The target is ribosome-recycling factor from Alloscardovia omnicolens.

Target sequence: MATIVDQAREQMKKTVESTQENFAGIRTGRANPAFLNPIMVDYYGAPTPLKALATIGVPDARTLAVTPFDASQANVVEKAIRDSDLGVNPRRDGNVIHVTMPELTEERRKEYVKIARTKAEDGKIAVRNIRRKTKENIDAAIKDGDFGEDEGKRLLKDLEDATKKITDEIDTMLASKEKEILSV

Starting binder sequence: SEEEDEEYIKQLREAIKIVAEFVKQARKEGNEEKARRLRKHLRRLIRILLKRLRRRLRKKAERQ

Predicted complex (target, then binder):
């Protein structure tokens, strides 16, 4: 039977999952086609996702190979990559555009650590909001007589324990991501 | 390799889906020139896909 605290745990679990996805989005210099996902190419006046116009291969650990389906579009695709905010300088070899992943400089490393810390804090804020709302509901239910003082105390304790467990989990996830960033 | 070809076909199928949606949107906007150019690209993608699938089937038959 689901309690008020069980519902809060489920919401907190979803917050952890979202935080993990945000950390997975912080890439540390290994080539992945998803790195180019934000790129829109001006295709005859229409902003079109790069992946609608080209394949993206990974010929080695730090290089992406972008091959337009239509070779006449190679210049437009190369320009879109060069003009992007991704900090890369594409090099063309025939119909293939090579993109080398940026090396992590010390400045870039600090930037990625900041982003990770922000994402972790956002997750913990969401968890604290769930705790606050759940506590308000428990307190109201005690006041309305829906359950006794002892049961209310137990539920508040369970809520505090669930909150601590989840925030500790987020802190552990952050420490692991920071170690990854600092080791590349 | 076979893994590279599977990845290429996967990306090509995704590209076809995206372009087909963009054709629909251009037609809703009444932009016939944009729709025509996107449809031409869509036909190119489909042609490439069919060619790759026929080549894959031929290679599979030759190995048996």
């Amino acid at each position: 039977m689901a309690t008020i605290v069980d519902q809060a745990r489920e919401q907190m679990k979803k917050t952890v999952e979202s935080t993990q996805e945000n950390f997975a989005g912080i890439r540390t210099g290994r080539a992945n086609p998803a790195f180019l996902n934000p790129i829109m190419v001006d295709y005859y006046g229409a902003p079109t996702p790069l992946k609608a116009l080209a394949t993206i291969g990974v010929p080695d650990a730090r290089t992406l190979a972008v091959t337009p389906f239509d070779a006449s579009q190679a210049n437009v695709v190369e320009k879109a990559i060069r003009d992007s905010d991704l900090g890369v300088n594409p090099r063309r070899d025939g119909n293939v555009i090579h993109v080398t992943m940026p090396e992590l400089t010390e400045e870039r490393r600090k930037e990625y650590v900041k982003i990770a810390r922000t994402k972790a804090e956002d997750g913990k804020i969401a968890v604290r909001n769930i705790r606050r709302k759940t506590k308000e509901n428990i307190d109201a239910a005690i006041k309305d007589g829906d359950f006794g003082e002892d049961e209310g105390k137990r539920l508040l304790k369970d809520l505090e324990d669930a909150t601590k467990k989840i925030t500790d989990e987020i802190d552990t996830m952050l420490a692991s991501k920071e170690k990854e960033i600092l080791s590349v | 390799s076979e893994e590279e070809d599977e990845e290429y076909i996967k990306q090509l199928r995704e590209a076809i889906k995206i372009v087909a949606e963009f054709v629909k949107q251009a037609r809703k906007e009444g932009n016939e020139e944009k729709a025509r150019r996107l449809r031409k690209h869509l036909r190119r993608l489909i042609r490439i896909l069919l060619k790759r699938l026929r080549r894959r089937l031929r290679k599979k038959a030759e190995r048996q």

Every structure and outcome here is a computed prediction, and nothing has been measured in a lab.

## Trial 1: Leu38

In what direction, if any, does mutating the binder's Leu38 to Trp move binding to the target?

Prediction: It stays about where it is. Leu38, on the second helix, rests against target Tyr43. The larger Trp keeps that contact and reaches target Thr48, but binder Ile18, Lys34 and His41 lose their packing against target Pro49, Ala46 and Tyr43, respectively. Gain and loss may cancel, and the starting design remains the current lead.

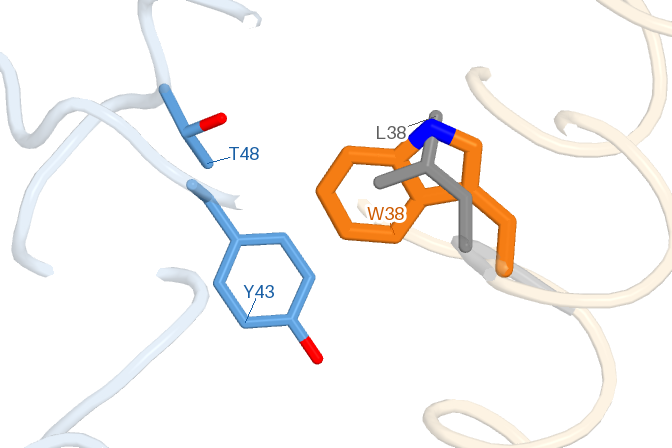
Leu38 to Trp, with the old side chain in gray, the new one in orange, and target Tyr43 and Thr48 in blue. In every panel, a dashed line is a polar contact in that particular model; the text follows the consensus of the predictions, so the two can differ.

## Trial 2: Ala15

Is the Ala15 to Leu variant a stronger binder?

Prediction: No, it is a far weaker one. Ala15, on the first helix, sits against target Ala52 and Phe69. Leu meets target Tyr43, Leu53 and Phe69 in a shifted pose. New contacts form elsewhere, but binder Gln11 loses its hydrogen bond to the backbone of target Ile56, and binder Glu14 its salt bridge to target Lys51. Leu seems too large for the original fit.

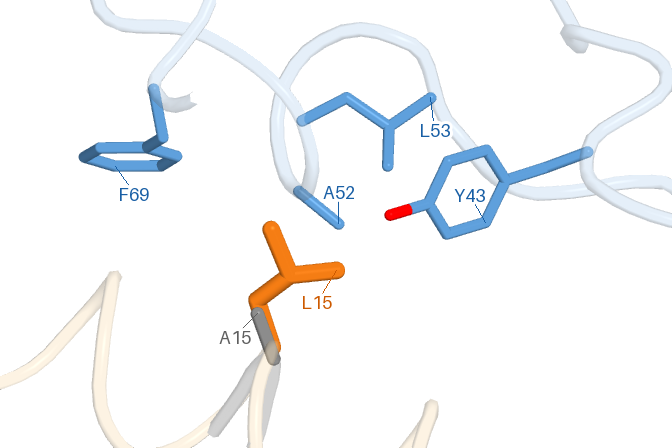
Ala15 to Leu near target Tyr43, Ala52, Leu53 and Phe69, with the old binder laid onto the new pose.

## Trial 3: Tyr8

Does mutating the binder's Tyr8 to Gly leave the target bound more firmly than the current lead does?

Prediction: No, far less firmly. Tyr8, on the first helix, lies against target Thr55 and Phe69, while the Gly variant cannot be placed reliably. Gly removes the whole side chain and also tends to loosen helices, and either could contribute.

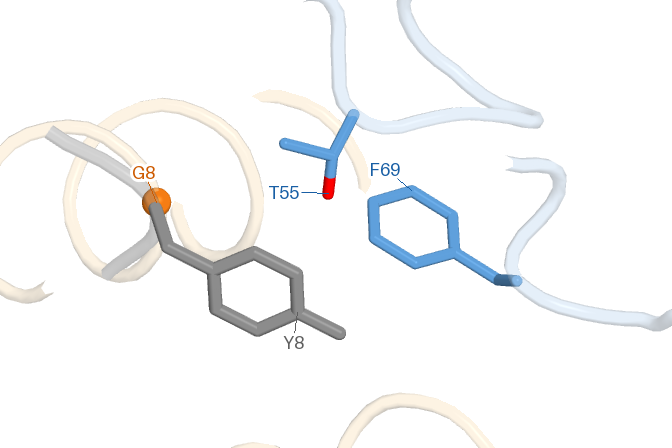
Tyr8 to Gly, with target Thr55 and Phe69.

## Trial 4: Leu45

Does mutating the binder's Leu45 to Trp strengthen or weaken the complex?

Prediction: It weakens it greatly. Leu45, on the second helix, makes a nonpolar contact with target Phe69. With Trp, no dependable binding arrangement emerges, perhaps because the double ring is too bulky for this spot.

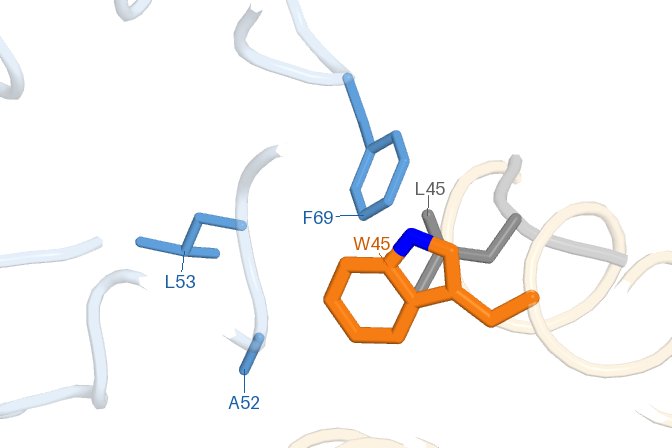
Leu45 to Trp, with target Ala52, Leu53 and Phe69.

## Trial 5: Leu45

Which way, if at all, does mutating the binder's Leu45 to Tyr move binding?

Prediction: Sharply downward. The binder's placement is again uncertain, so it is unclear what replaces the Leu contact with target Phe69. The Trp and Tyr results together suggest that the site suits an aliphatic side chain better than a large, rigid ring. Leu45 stays.

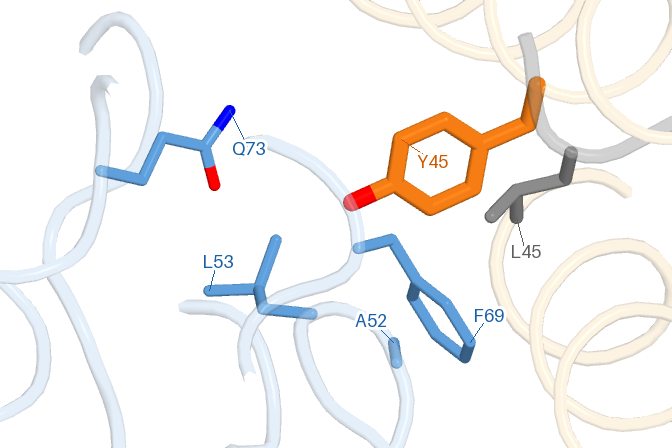
Leu45 to Tyr, with target Ala52, Leu53, Phe69 and Gln73.

## Trial 6: Ala15

Is the Ala15 to Thr variant a stronger binder?

Prediction: No, it is much weaker. The Ala methyl group fits against target Ala52 and Phe69, whereas the Thr variant finds no convincing pose. Thr is branched, partly polar and less suited to a helix. Like Leu, it is also larger than Ala, so limited room is a plausible common cause.

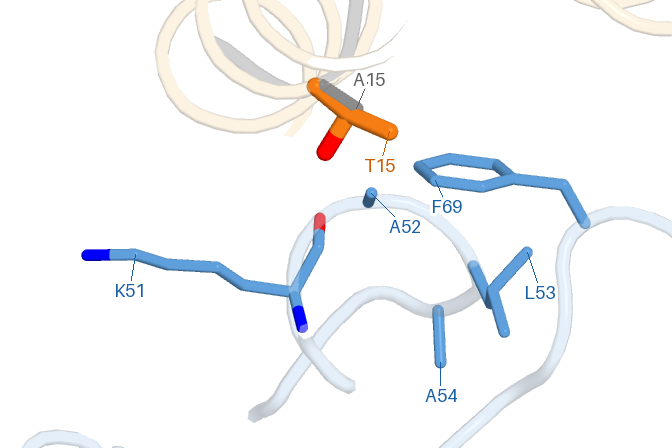
Ala15 to Thr, laid onto the earlier design's pose, near target Ala52, Leu53 and Phe69.

## Trial 7: Arg44

With the binder's Arg44 to Phe mutation, is the target held more firmly than by the current lead?

Prediction: Yes, more firmly. Arg44, on the second helix, forms a salt bridge with target Asp70. Phe gives up the charge pairing but still touches Asp70 and adds contact with target Phe69. Elsewhere, binder Val19 reaches target Ala52 and binder His41 gains a hydrogen bond to target Tyr43, while binder Ile18 and Ile48 ease away from target Lys51 and Phe69, respectively. Aromatic packing may be worth more here than a salt bridge, which must compete with water. This variant becomes the current lead.

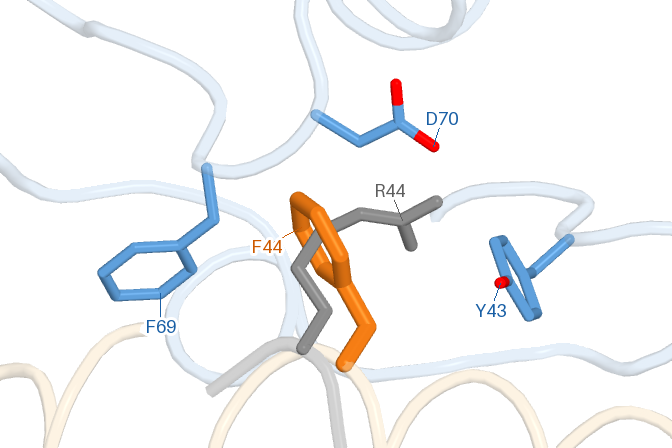
Arg44 to Phe, with target Tyr43, Phe69 and Asp70.

## Trial 8: Phe22 and Ile48

Do the binder mutations Phe22 to Leu and Ile48 to Met together strengthen or weaken the complex?

Prediction: They do neither to any clear degree. On the first helix, Phe22 leans on target Pro49, while the smaller Leu only grazes target Thr48 and Pro49. On the second helix, Met makes fuller contact with target Phe69 than Ile48 does. These changes may offset each other, but neither is tested alone. The current lead is unchanged.

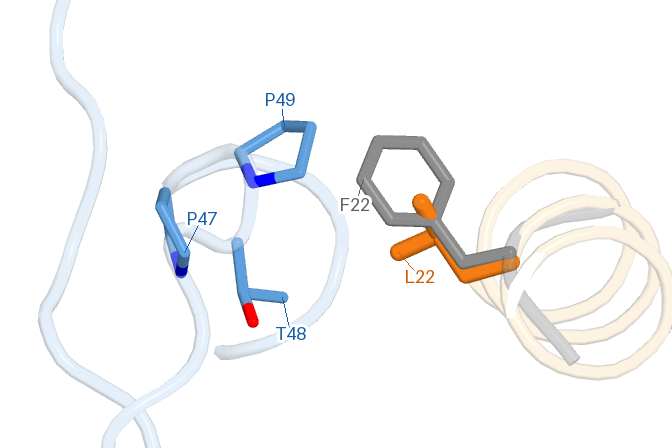
Phe22 to Leu, with target Pro47, Thr48 and Pro49.

## Trial 9: Phe22

In what direction, if any, does mutating the binder's Phe22 to Asp move binding?

Prediction: Steeply downward. The ring that covers target Pro49 is gone, and the binder has no well-defined position. A short, charged side chain is probably a poor partner for the nonpolar proline ring, whereas Leu, tolerated in the previous trial, keeps the position hydrophobic.

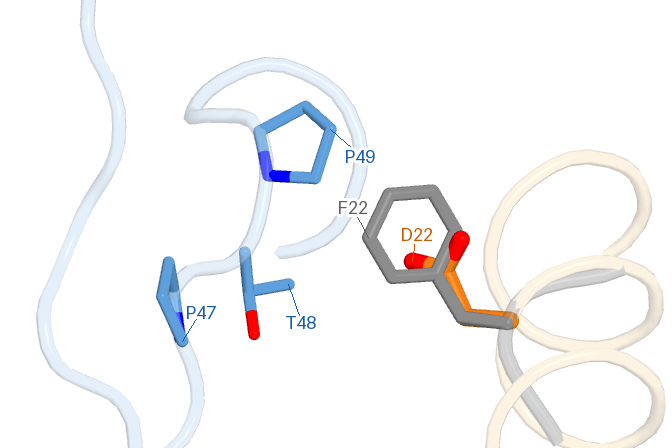
Phe22 to Asp, laid onto the earlier design's pose, with target Pro47, Thr48 and Pro49.

## Trial 10: Arg37

Is the Arg37 to Ile variant a stronger binder?

Prediction: Yes, stronger. Arg37, on the second helix, touches target Tyr44. Ile keeps that contact and also engages target Tyr43. A compact hydrophobic side chain likely matches these neighboring rings better than a flexible, charged one. Ile37 joins Phe44 in the current lead.

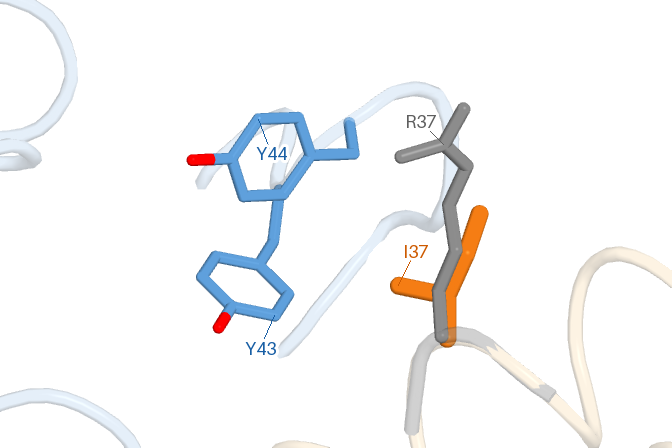
Arg37 to Ile, with target Tyr43 and Tyr44.

## Trial 11: Gln11

Does mutating the binder's Gln11 to Ile leave the target bound more firmly than the current lead does?

Prediction: No, much less firmly. Gln11, on the first helix, lies against target Thr55 and hydrogen bonds to the backbone of target Ile56. The Ile variant has no trustworthy pose. Its side chain cannot make that hydrogen bond, which may help anchor the helix along the target's strand.

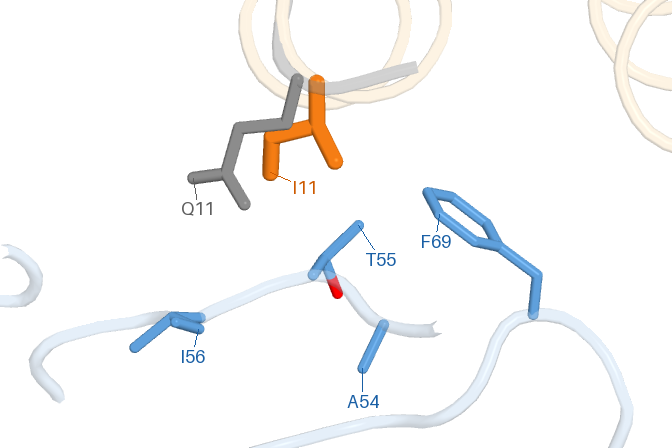
Gln11 to Ile, laid onto the earlier design's pose, with target Ala54, Thr55, Ile56 and Phe69.

## Trial 12: Leu38 and Arg39

Do the binder mutations Leu38 to Trp and Arg39 to Ser together strengthen or weaken the complex?

Prediction: They strengthen it. In the current lead, Leu38 only brushes target Ala46 and Thr48. Trp settles against Ala46 and hydrogen bonds to Thr48, as its ring NH allows. Binder Ile37 also reaches target Ala46, while binder Ile18 and Lys34 lose contact with target Pro49 and Ala46, respectively. Neither Arg nor Ser at position 39 touches the target consistently.

The new contacts center on Trp38, yet that mutation alone makes little difference to the starting design. The gain could depend on Ser39, on the presence of Ile37 and Phe44, or on both. The pair is carried into the current lead.

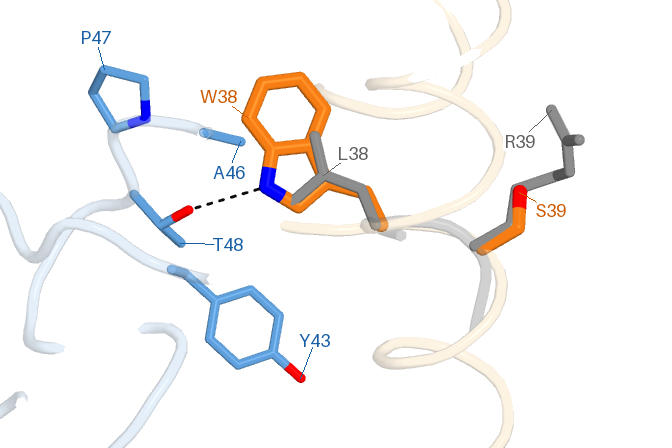
Leu38 to Trp and Arg39 to Ser, with target Tyr43, Ala46, Pro47 and Thr48.

## Trial 13: Ile37

Which way, if at all, does mutating the binder's Ile37 to Trp move binding?

Prediction: Far downward. Ile37 touches target Tyr43, Tyr44 and Ala46, and Trp retains only Tyr44. Next to it, binder Trp38 loses both its contact with target Ala46 and its hydrogen bond to target Thr48. A second bulky ring appears to disturb the fit of both positions, and Ile37 stays.

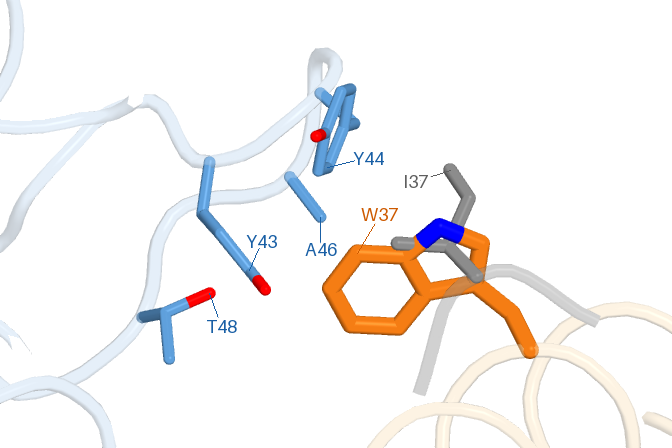
Ile37 to Trp, with target Tyr43, Tyr44, Ala46 and Thr48.

## Trial 14: Leu12

Is the Leu12 to Asn variant a stronger binder?

Prediction: No, it binds about as well. Leu12, on the first helix, touches target Phe69, and so does Asn. This contact apparently does not require a strongly hydrophobic side chain. The current lead keeps Leu12.

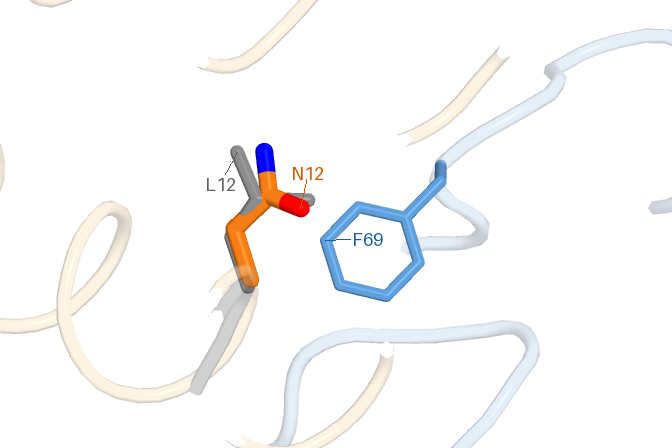
Leu12 to Asn, with target Phe69.

## Trial 15: Gln11

With the binder's Gln11 to Phe mutation, is the target held more firmly than by the current lead?

Prediction: No, far less firmly. The Gln contact with target Thr55 and hydrogen bond to the backbone of target Ile56 disappear. The binder adopts a different pose, in which Phe11 has no consistent partner. As with Ile, the likely problem is a nonpolar side chain that cannot replace the amide's hydrogen bond. Gln11 stays.

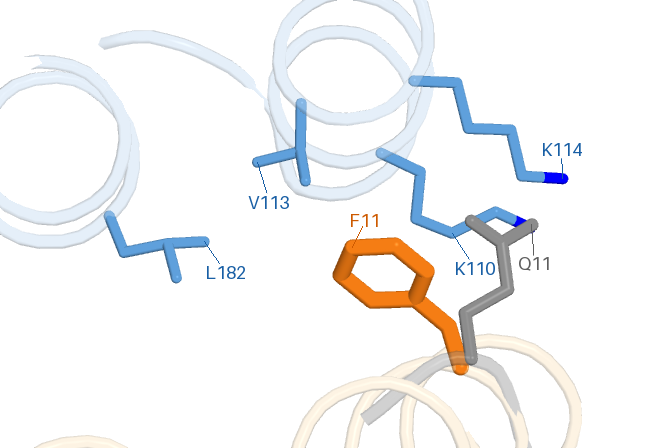
Gln11 to Phe, with the old binder laid onto the new pose and target Lys110, Val113, Lys114 and Leu182 drawn.

## What does this target want from a binder?

The best design comes from trial 12 and carries Arg37 to Ile, Leu38 to Trp, Arg39 to Ser and Arg44 to Phe. It is predicted to bind far better than the starting design, with a confidently modelled interface.

Final binder sequence: SEEEDEEYIKQLREAIKIVAEFVKQARKEGNEEKARIWSKHLRFLIRILLKRLRRRLRKKAERQ

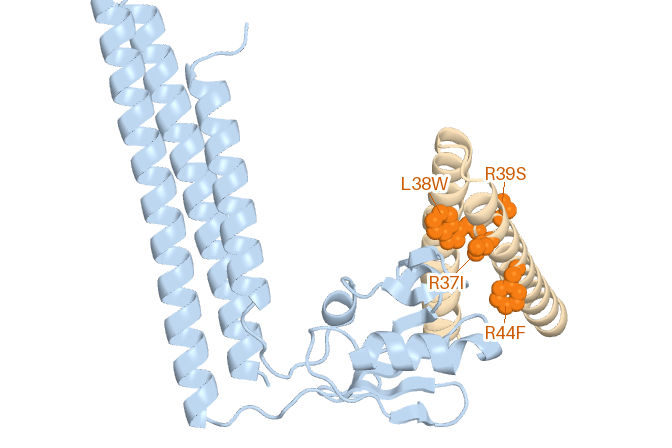
The final complex, with the target in pale blue, the binder in pale orange and the side chains that differ from the start as orange spheres.

The predictions favor closely fitted, mostly nonpolar side chains around target Phe69: the binder's aromatic Tyr8, small Ala15 and aliphatic Leu45, with Phe in preference to Arg at position 44. Binder positions 12 and 48 also touch that ring but appear more tolerant.

Along the target's stretch from Tyr43 to Pro49, they favor a compact hydrophobe at binder position 37, a nonpolar residue at 22, and Trp38 in the company of Ser39. Hydrogen bonds complete the modelled interface, from binder Gln11 to the backbone of target Ile56, from binder Trp38 to target Thr48, and from binder His41, which no trial mutates, to target Tyr43 and the backbone of target Ala52.

On the binder, the predictions argue against enlarging Ala15, placing large rings at 37 or 45, removing the Tyr8 side chain, putting Asp at 22, or trading Gln11 for a hydrophobe. Extra nonpolar surface seems to help only where it fits and leaves the key hydrogen bonds intact.